The target was a Tat pathway signal sequence domain protein from Rhodobacterales, possibly a single domain of the full protein. The site lay mainly on its β-strands, where the nonpolar V73, L84 and L86 were accompanied by charged residues such as E71, D88, R90 and D121. No experimental measurements were involved, and all structures and binding effects were computational predictions.

Target sequence: MRAPRLRLACLATALGFGTLAGQALAQEAEEPASTALFVELNTLSPLEGGCRLTFMATNALGTDVEQLVLETVLMTTEGKVDRLTLFDLRELPANRPRVRQFDVSGLACDALGRVLINGIDTCTGEGLDREACSDRLDLSTRAGVEVIG

Starting minibinder sequence: MLLYVPDDDDEDRDLVFFFDPDGELRKMTLKEFEEYERRHGKKGPAAAFIVFNWRIVRDATPEEIEYRVRRFKEFFDRFPPEFRAQ

Predicted complex (target, then binder):
């Protein structure tokens, strides 16, 4: 009597090893980032000959930001570039919301179609640089004008 | 709790960079640029410029200014003129 079924046990062993390895890899690959630098375009306020942009910034990075400067593109409602400018959001203490306002001359609020954060010009603080802050930047709007980055 | 900090920037001291009709990079204050536009009308590259906050310029090193000007050139080199406001 030959035991041709002895090779069937080898197939069951191979299936067991593949299952364990897959579970471990999936768990390590899916941890989300838990910190963010929140920047919200809160309000547009008409000015004579321009527009006041009000931002609310909330630093949830776990360390103080000594200075945040955003390289910002203003785009018209027609989809054209109006200007590239720098918005100095200044110091942002950890977990303290700050309101920052910027007066943009020569662009009516109704003509502002979109705000593009084209990059971070400056982000200083302990363990901070442009890349670290850029990777954690979370943009939003409640002013009816899109903010992208 | 919202914290309001008034903007104390002085736009008259902000810097403007633009390419004039001859293709030369020009630099002046925002106040000087408004006078430049008044004198030359709408014939310049009217809507493609950088405005630096004067406080940022005051404290900037030459290397930081060069970086910002390079970013300006890189941005506008990627956009054809038809995508710029006039």

Each mutant was made from, and compared with, the running best, initially the 86-residue starting design. Substitutions always refer to the binder, and target residues are identified as such.

D8N+N53P+F76R was predicted to be beneficial and became the running best. The pose shifted, and the loop residue P53 settled against target L86, where asparagine had made no steady contact. N8 gave up a salt bridge to target R90, and R76 lost the phenylalanine's contact with target L84. The new nonpolar contact may have outweighed these losses, although the shift complicated any attribution.

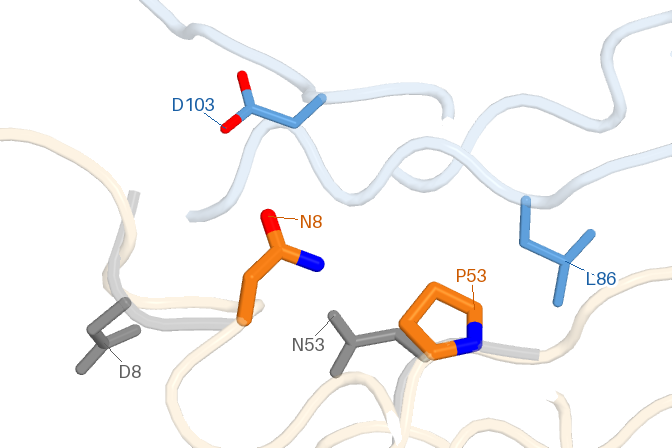
D8N and N53P near target L86 and D103, with the old binder overlaid on the new pose (old side chains gray, new ones orange, target residues blue). In every panel, a dashed line is a polar contact in that particular model; a bond that most other predictions lack is treated as absent in the text.

P45E+F49D+F75W was expected to reduce affinity sharply, and no reliable binding mode was found. F49 had rested against target R83, and F75, in the third helix, against target V73, V81 and L84; P45 had made no steady contact. A charge at the strand edge or an oversized ring on this nonpolar patch could each have been responsible.

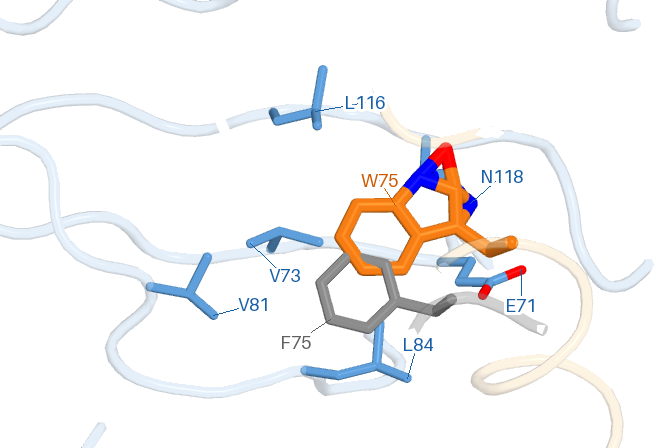
F75W with target E71, V73, V81, L84, L116 and N118.

Y4Q+R55D+R68N was predicted to be highly deleterious, again leaving the pose uncertain. Y4 had contacted target Q101, while R55 and R68 had formed salt bridges with target D88 and D121, respectively. Removing both positive charges, and placing an aspartate near target D88, probably suited these acidic groups poorly.

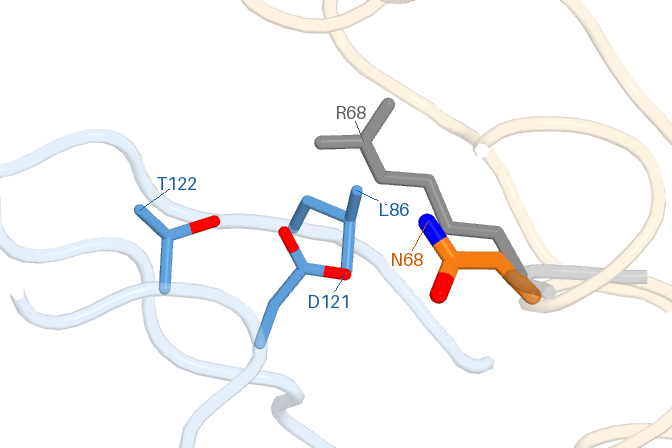
R68N overlaid on the earlier pose, with target L86, D121 and T122.

With L3G+F49I+I50F+P81D, predicted affinity increased greatly, and this mutant became the running best. In the third strand, F50 extended the isoleucine's contact with target L84 to target T85 and L86. I49 kept the contact with target R83 and the backbone hydrogen bond to target L84. Positions 3 and 81 made no steady contacts, but binder E82 gained a hydrogen bond to the backbone of target V81. No single substitution could be credited.

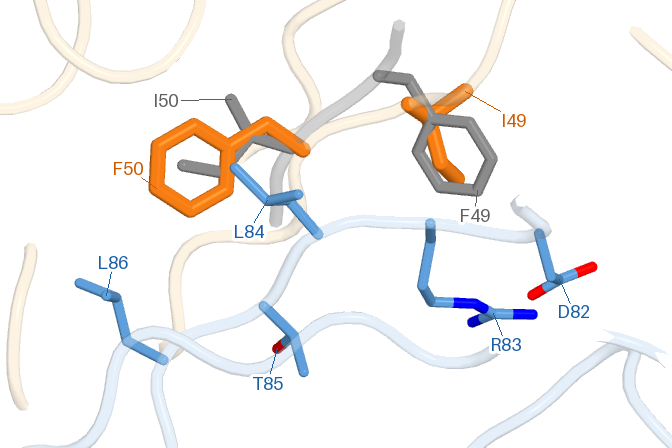
F49I and I50F beside target D82 through L86.

V5N+F50I+A60S was expected to help and was carried forward. Whereas valine had only grazed target Q101, N5 hydrogen-bonded to its backbone and to target D103, as an amide suits such polar surroundings. S60 made no steady contact, and binder F75 newly reached target L116 and N118. Restoring I50 surrendered most of the phenylalanine's packing, so that ring was evidently dispensable in this combination.

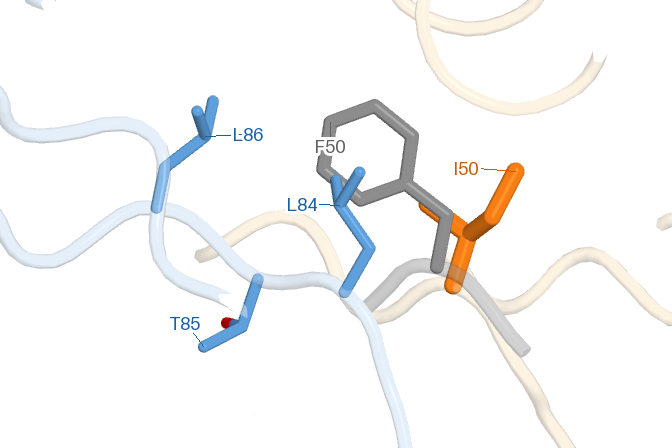
F50I beside target L84, T85 and L86.

I49P+E82L was predicted to be helpful and became the running best. L82 retained the backbone hydrogen bond to target V81 and added packing against target M75, a natural partner for leucine. P49, lacking an amide hydrogen, lost the backbone bond to target D82 but kept the one to target L84. Elsewhere, binder E34 and K42 gained hydrogen bonds to target S105 and the backbone of target G106, respectively.

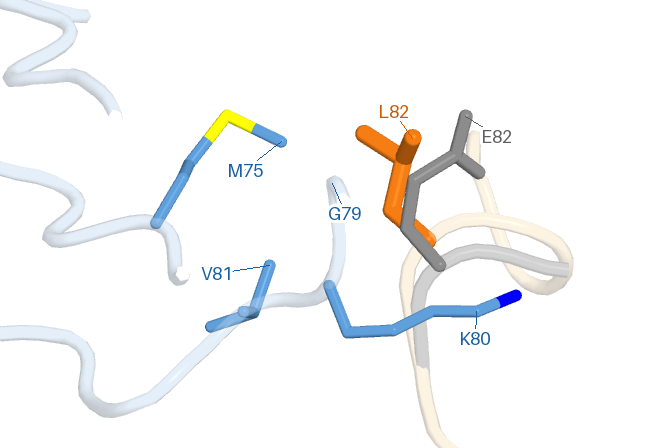
E82L with target M75, G79, K80 and V81.

Predicted affinity decreased with L2Y+E34D+F72W+F83L. F72, in the third helix, had spanned target E71, L84, T85 and L86, but tryptophan retained only target L84. L83 kept target V81 and lost target L84, the shorter D34 no longer reached target S105, and Y2 made no steady contact. Poorer coverage of the nonpolar surface was a plausible cause.

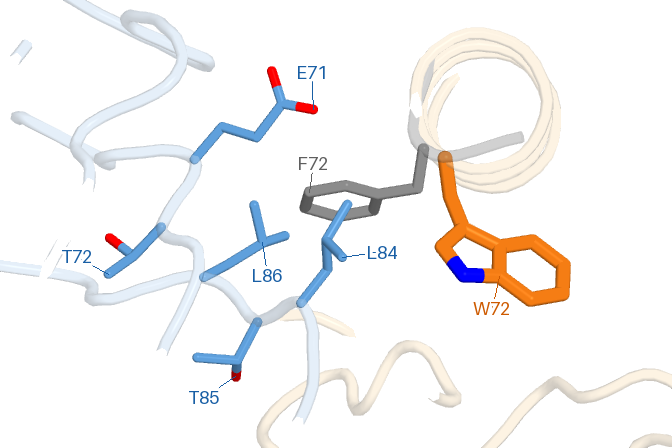
F72W with target E71, T72, L84, T85 and L86.

E11P+R68I+D77E was expected to hurt. Isoleucine replaced the salt bridge between R68 and target D121 with only glancing contacts, and binder R71 and F72 both lost their packing against target E71. Positions 11 and 77 had contributed little or no contact, making the lost charge pair the likeliest explanation.

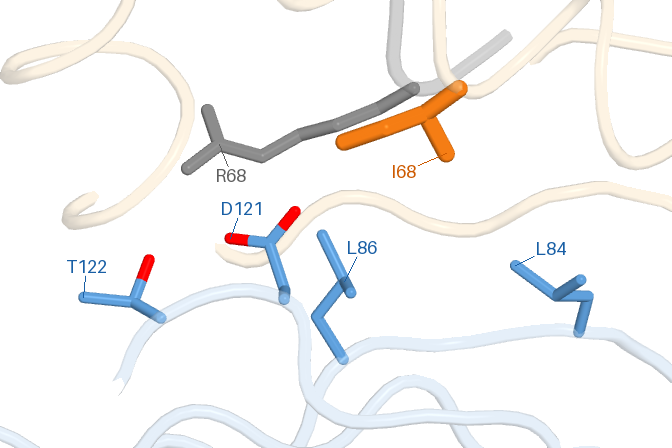
R68I with target L84, L86, D121 and T122.

A46L+W54D was predicted to be harmful. Neither position touched the target steadily before or after substitution, so direct contacts did not explain the result. Binder D7 and N8 did lose packing against target F102, perhaps through an indirect change in the binder's shape.

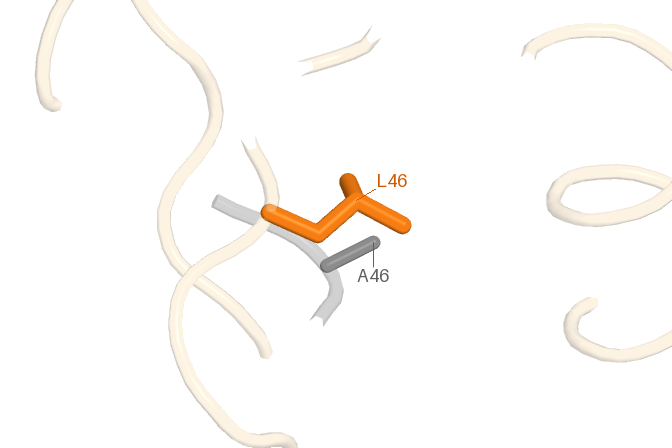
A46L, with no target residue close enough to be drawn.

For D7L+L30Y+I56Q+F75M, predicted affinity decreased steeply. D7 had anchored the N-terminal loop through a salt bridge to target R90, a hydrogen bond to the backbone of target Q101 and packing along target R100 to F102; leucine kept none of these. Q56 exchanged target V69 and D88 for target L86, M75 lost target L116, and position 30 remained marginal. The detached aspartate anchor probably contributed.

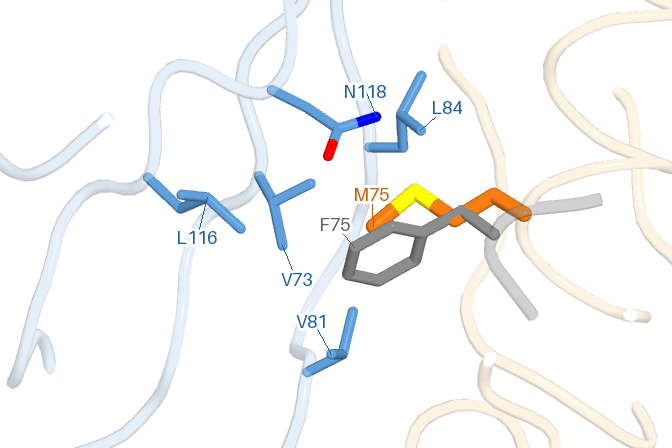
F75M with target V73, V81, L84, L116 and N118.

N8R+E11Q+A48K+R55K was expected to reduce affinity substantially. The pose shifted, and K48 formed a salt bridge with target D82 but also approached the like-charged target R83, abandoning the alanine's contact with target V81. R8 lost target F102 and D103, Q11 made no steady contact, and K55 did not reproduce the arginine's salt bridge to target D88. Conserving charge was thus insufficient to preserve that pairing here.

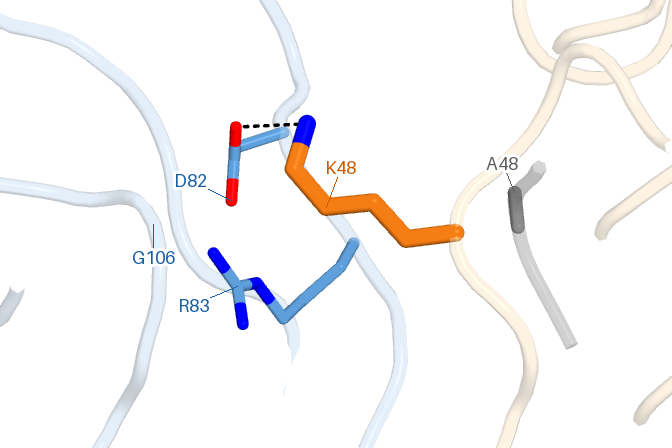
A48K with target D82, R83 and G106, the old binder overlaid on the new pose.

L2N+V51N+F52I was predicted to be strongly deleterious. N2 lost only faint contacts, and I52 still lay against target L86. N51 even added hydrogen bonds to target R83 and the backbone of target L86, so the local contacts offered little explanation. Asparagine's lower strand propensity or the smaller side chain at 52 may have mattered.

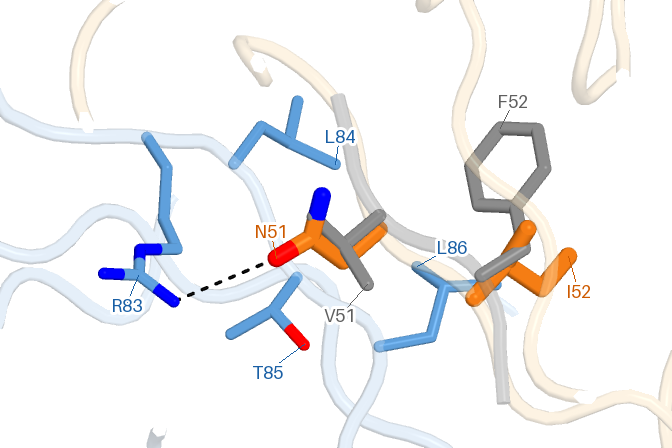
V51N and F52I beside target R83 through L86.

Y67T+R68L+F72I was expected to hurt severely and yielded no dependable pose. Y67 had only brushed target R130, but the other substitutions removed both the salt bridge to target D121 and the ring covering target L84 to L86. The third helix had probably lost too much of its hold.

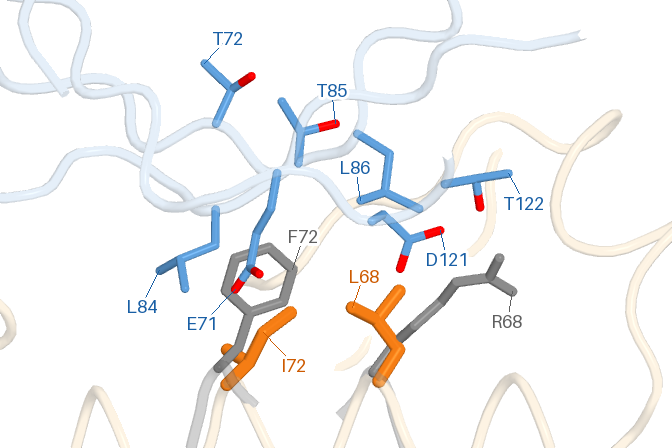
F72I and R68L with target E71, T72, L84, T85, L86, D121 and T122.

I56L+A85R was predicted to be deleterious. In the second helix, L56 preserved contacts with target V69 and D88 and added target L86, while position 85 made no steady contact in either form. Apart from the lost hydrogen bond between binder K42 and target G106, the contacts gave no clear reason.

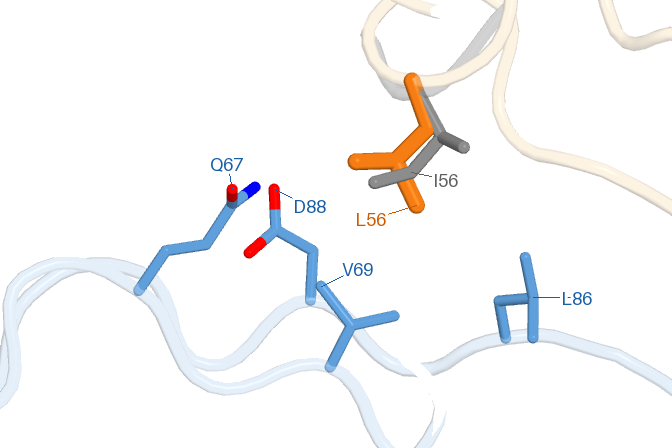
I56L with target Q67, V69, L86 and D88.

E34D+Y67T+F75V was expected to reduce affinity. V75 kept target L84 and N118 but no longer reached target V73 or L116, suggesting that it underfilled the space occupied by phenylalanine. D34 again lost the hydrogen bond to target S105, and T67 lost a slight contact with target R130.

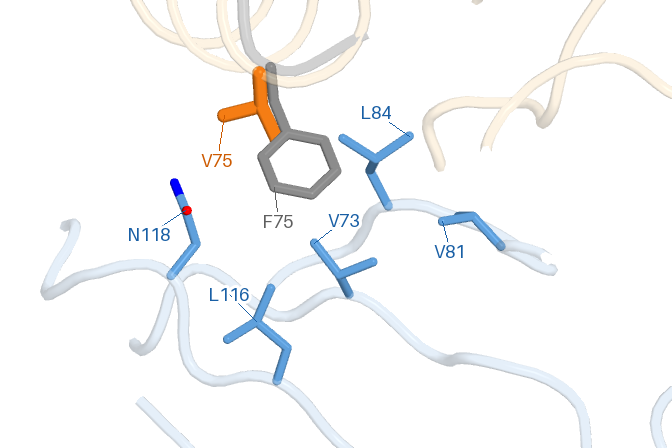
F75V with target V73, V81, L84, L116 and N118.

Predicted affinity decreased markedly with L2P+I56F+L82I+F83L. Near the C-terminus, I82 lost target M75 and the backbone bond to target V81, instead lying against target K80 and V81, while L83 made no steady contact. P2 had none either, and F56 added target L86. A loosened C-terminal segment may have outweighed that gain.

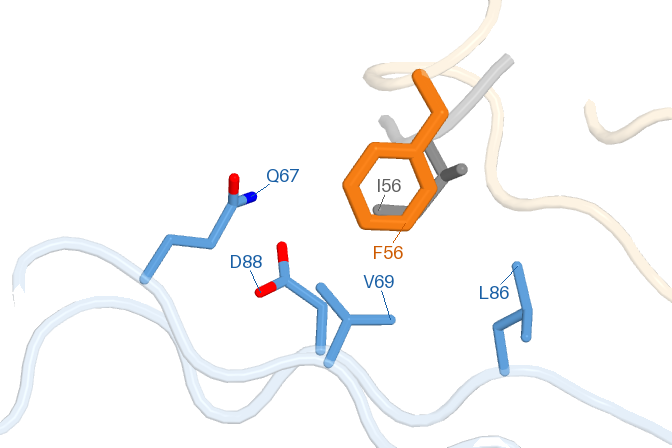
I56F with target Q67, V69, L86 and D88.

L2F+A48L was predicted to be harmful. F2 only skimmed target D103 and S105, and L48 traded the alanine's packing on target V81 for weak contacts with target D82 and R83. The hydrogen bonds from binder E34 and K42 also disappeared. Together with the lysine result, this hinted that position 48 suited a small residue.

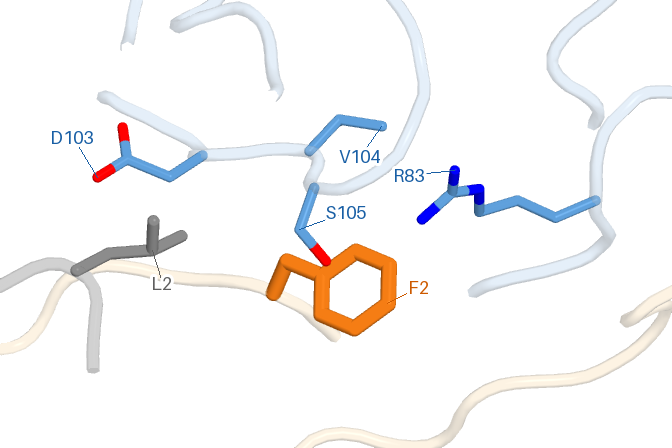
L2F with target R83, D103, V104 and S105, the old binder overlaid on the new pose.

I56V+F83M was expected to hurt. V56 retained target D88 but lost target V69, and M83 retained target V81 but lost target L84. Both substitutions therefore trimmed nonpolar contact, a plausible cause, although binder E34 and K42 again lost their hydrogen bonds.

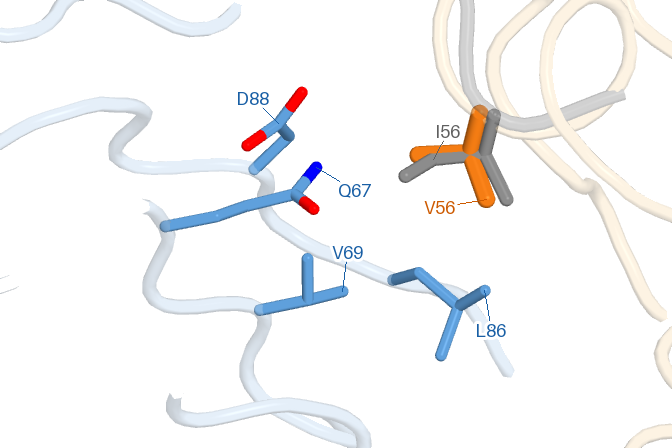
I56V with target Q67, V69, L86 and D88.

The best design overall was the one obtained with I49P+E82L, which differed from the start by L3G+V5N+D8N+F49P+N53P+A60S+F76R+P81D+E82L. Its interface was modelled with confidence, and its predicted affinity was far higher than that of the starting design.

Final sequence: MLGYNPDNDDEDRDLVFFFDPDGELRKMTLKEFEEYERRHGKKGPAAAPIVFPWRIVRDSTPEEIEYRVRRFKEFRDRFPDLFRAQ

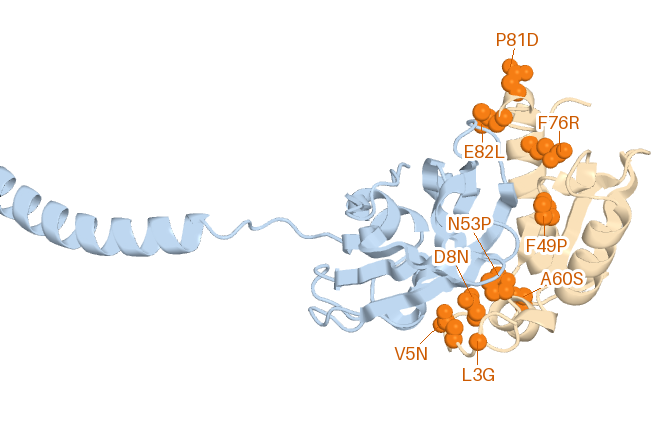
The whole final complex, with the target pale blue, the binder pale orange and side chains that differ from the start as orange spheres.

Because substitutions were always combined, preferences at individual positions remained inferences. The predictions favored a binder whose residues 49 to 53 ran along target R83 to L86, with P49 and V51 making backbone hydrogen bonds and I50, F52 and P53 covering the two target leucines. Around this pairing, they favored phenylalanine at binder positions 72, 75 and 83, isoleucine at 56 against target V69, leucine at 82 against target M75, and a small alanine at 48. At the polar margins, they favored binder D7 opposite target R90, small amides at 5 and 8 beside target Q101 to D103, and arginine at 55 and 68 opposite target D88 and D121. Binder R71 also paired with target E71, although it was never varied. The predictions argued against removing the salt bridges that were retained, enlarging or shrinking those three phenylalanines, and adding bulk at 48, and extra contacts alone, as at 51 and 56, did not ensure higher predicted affinity.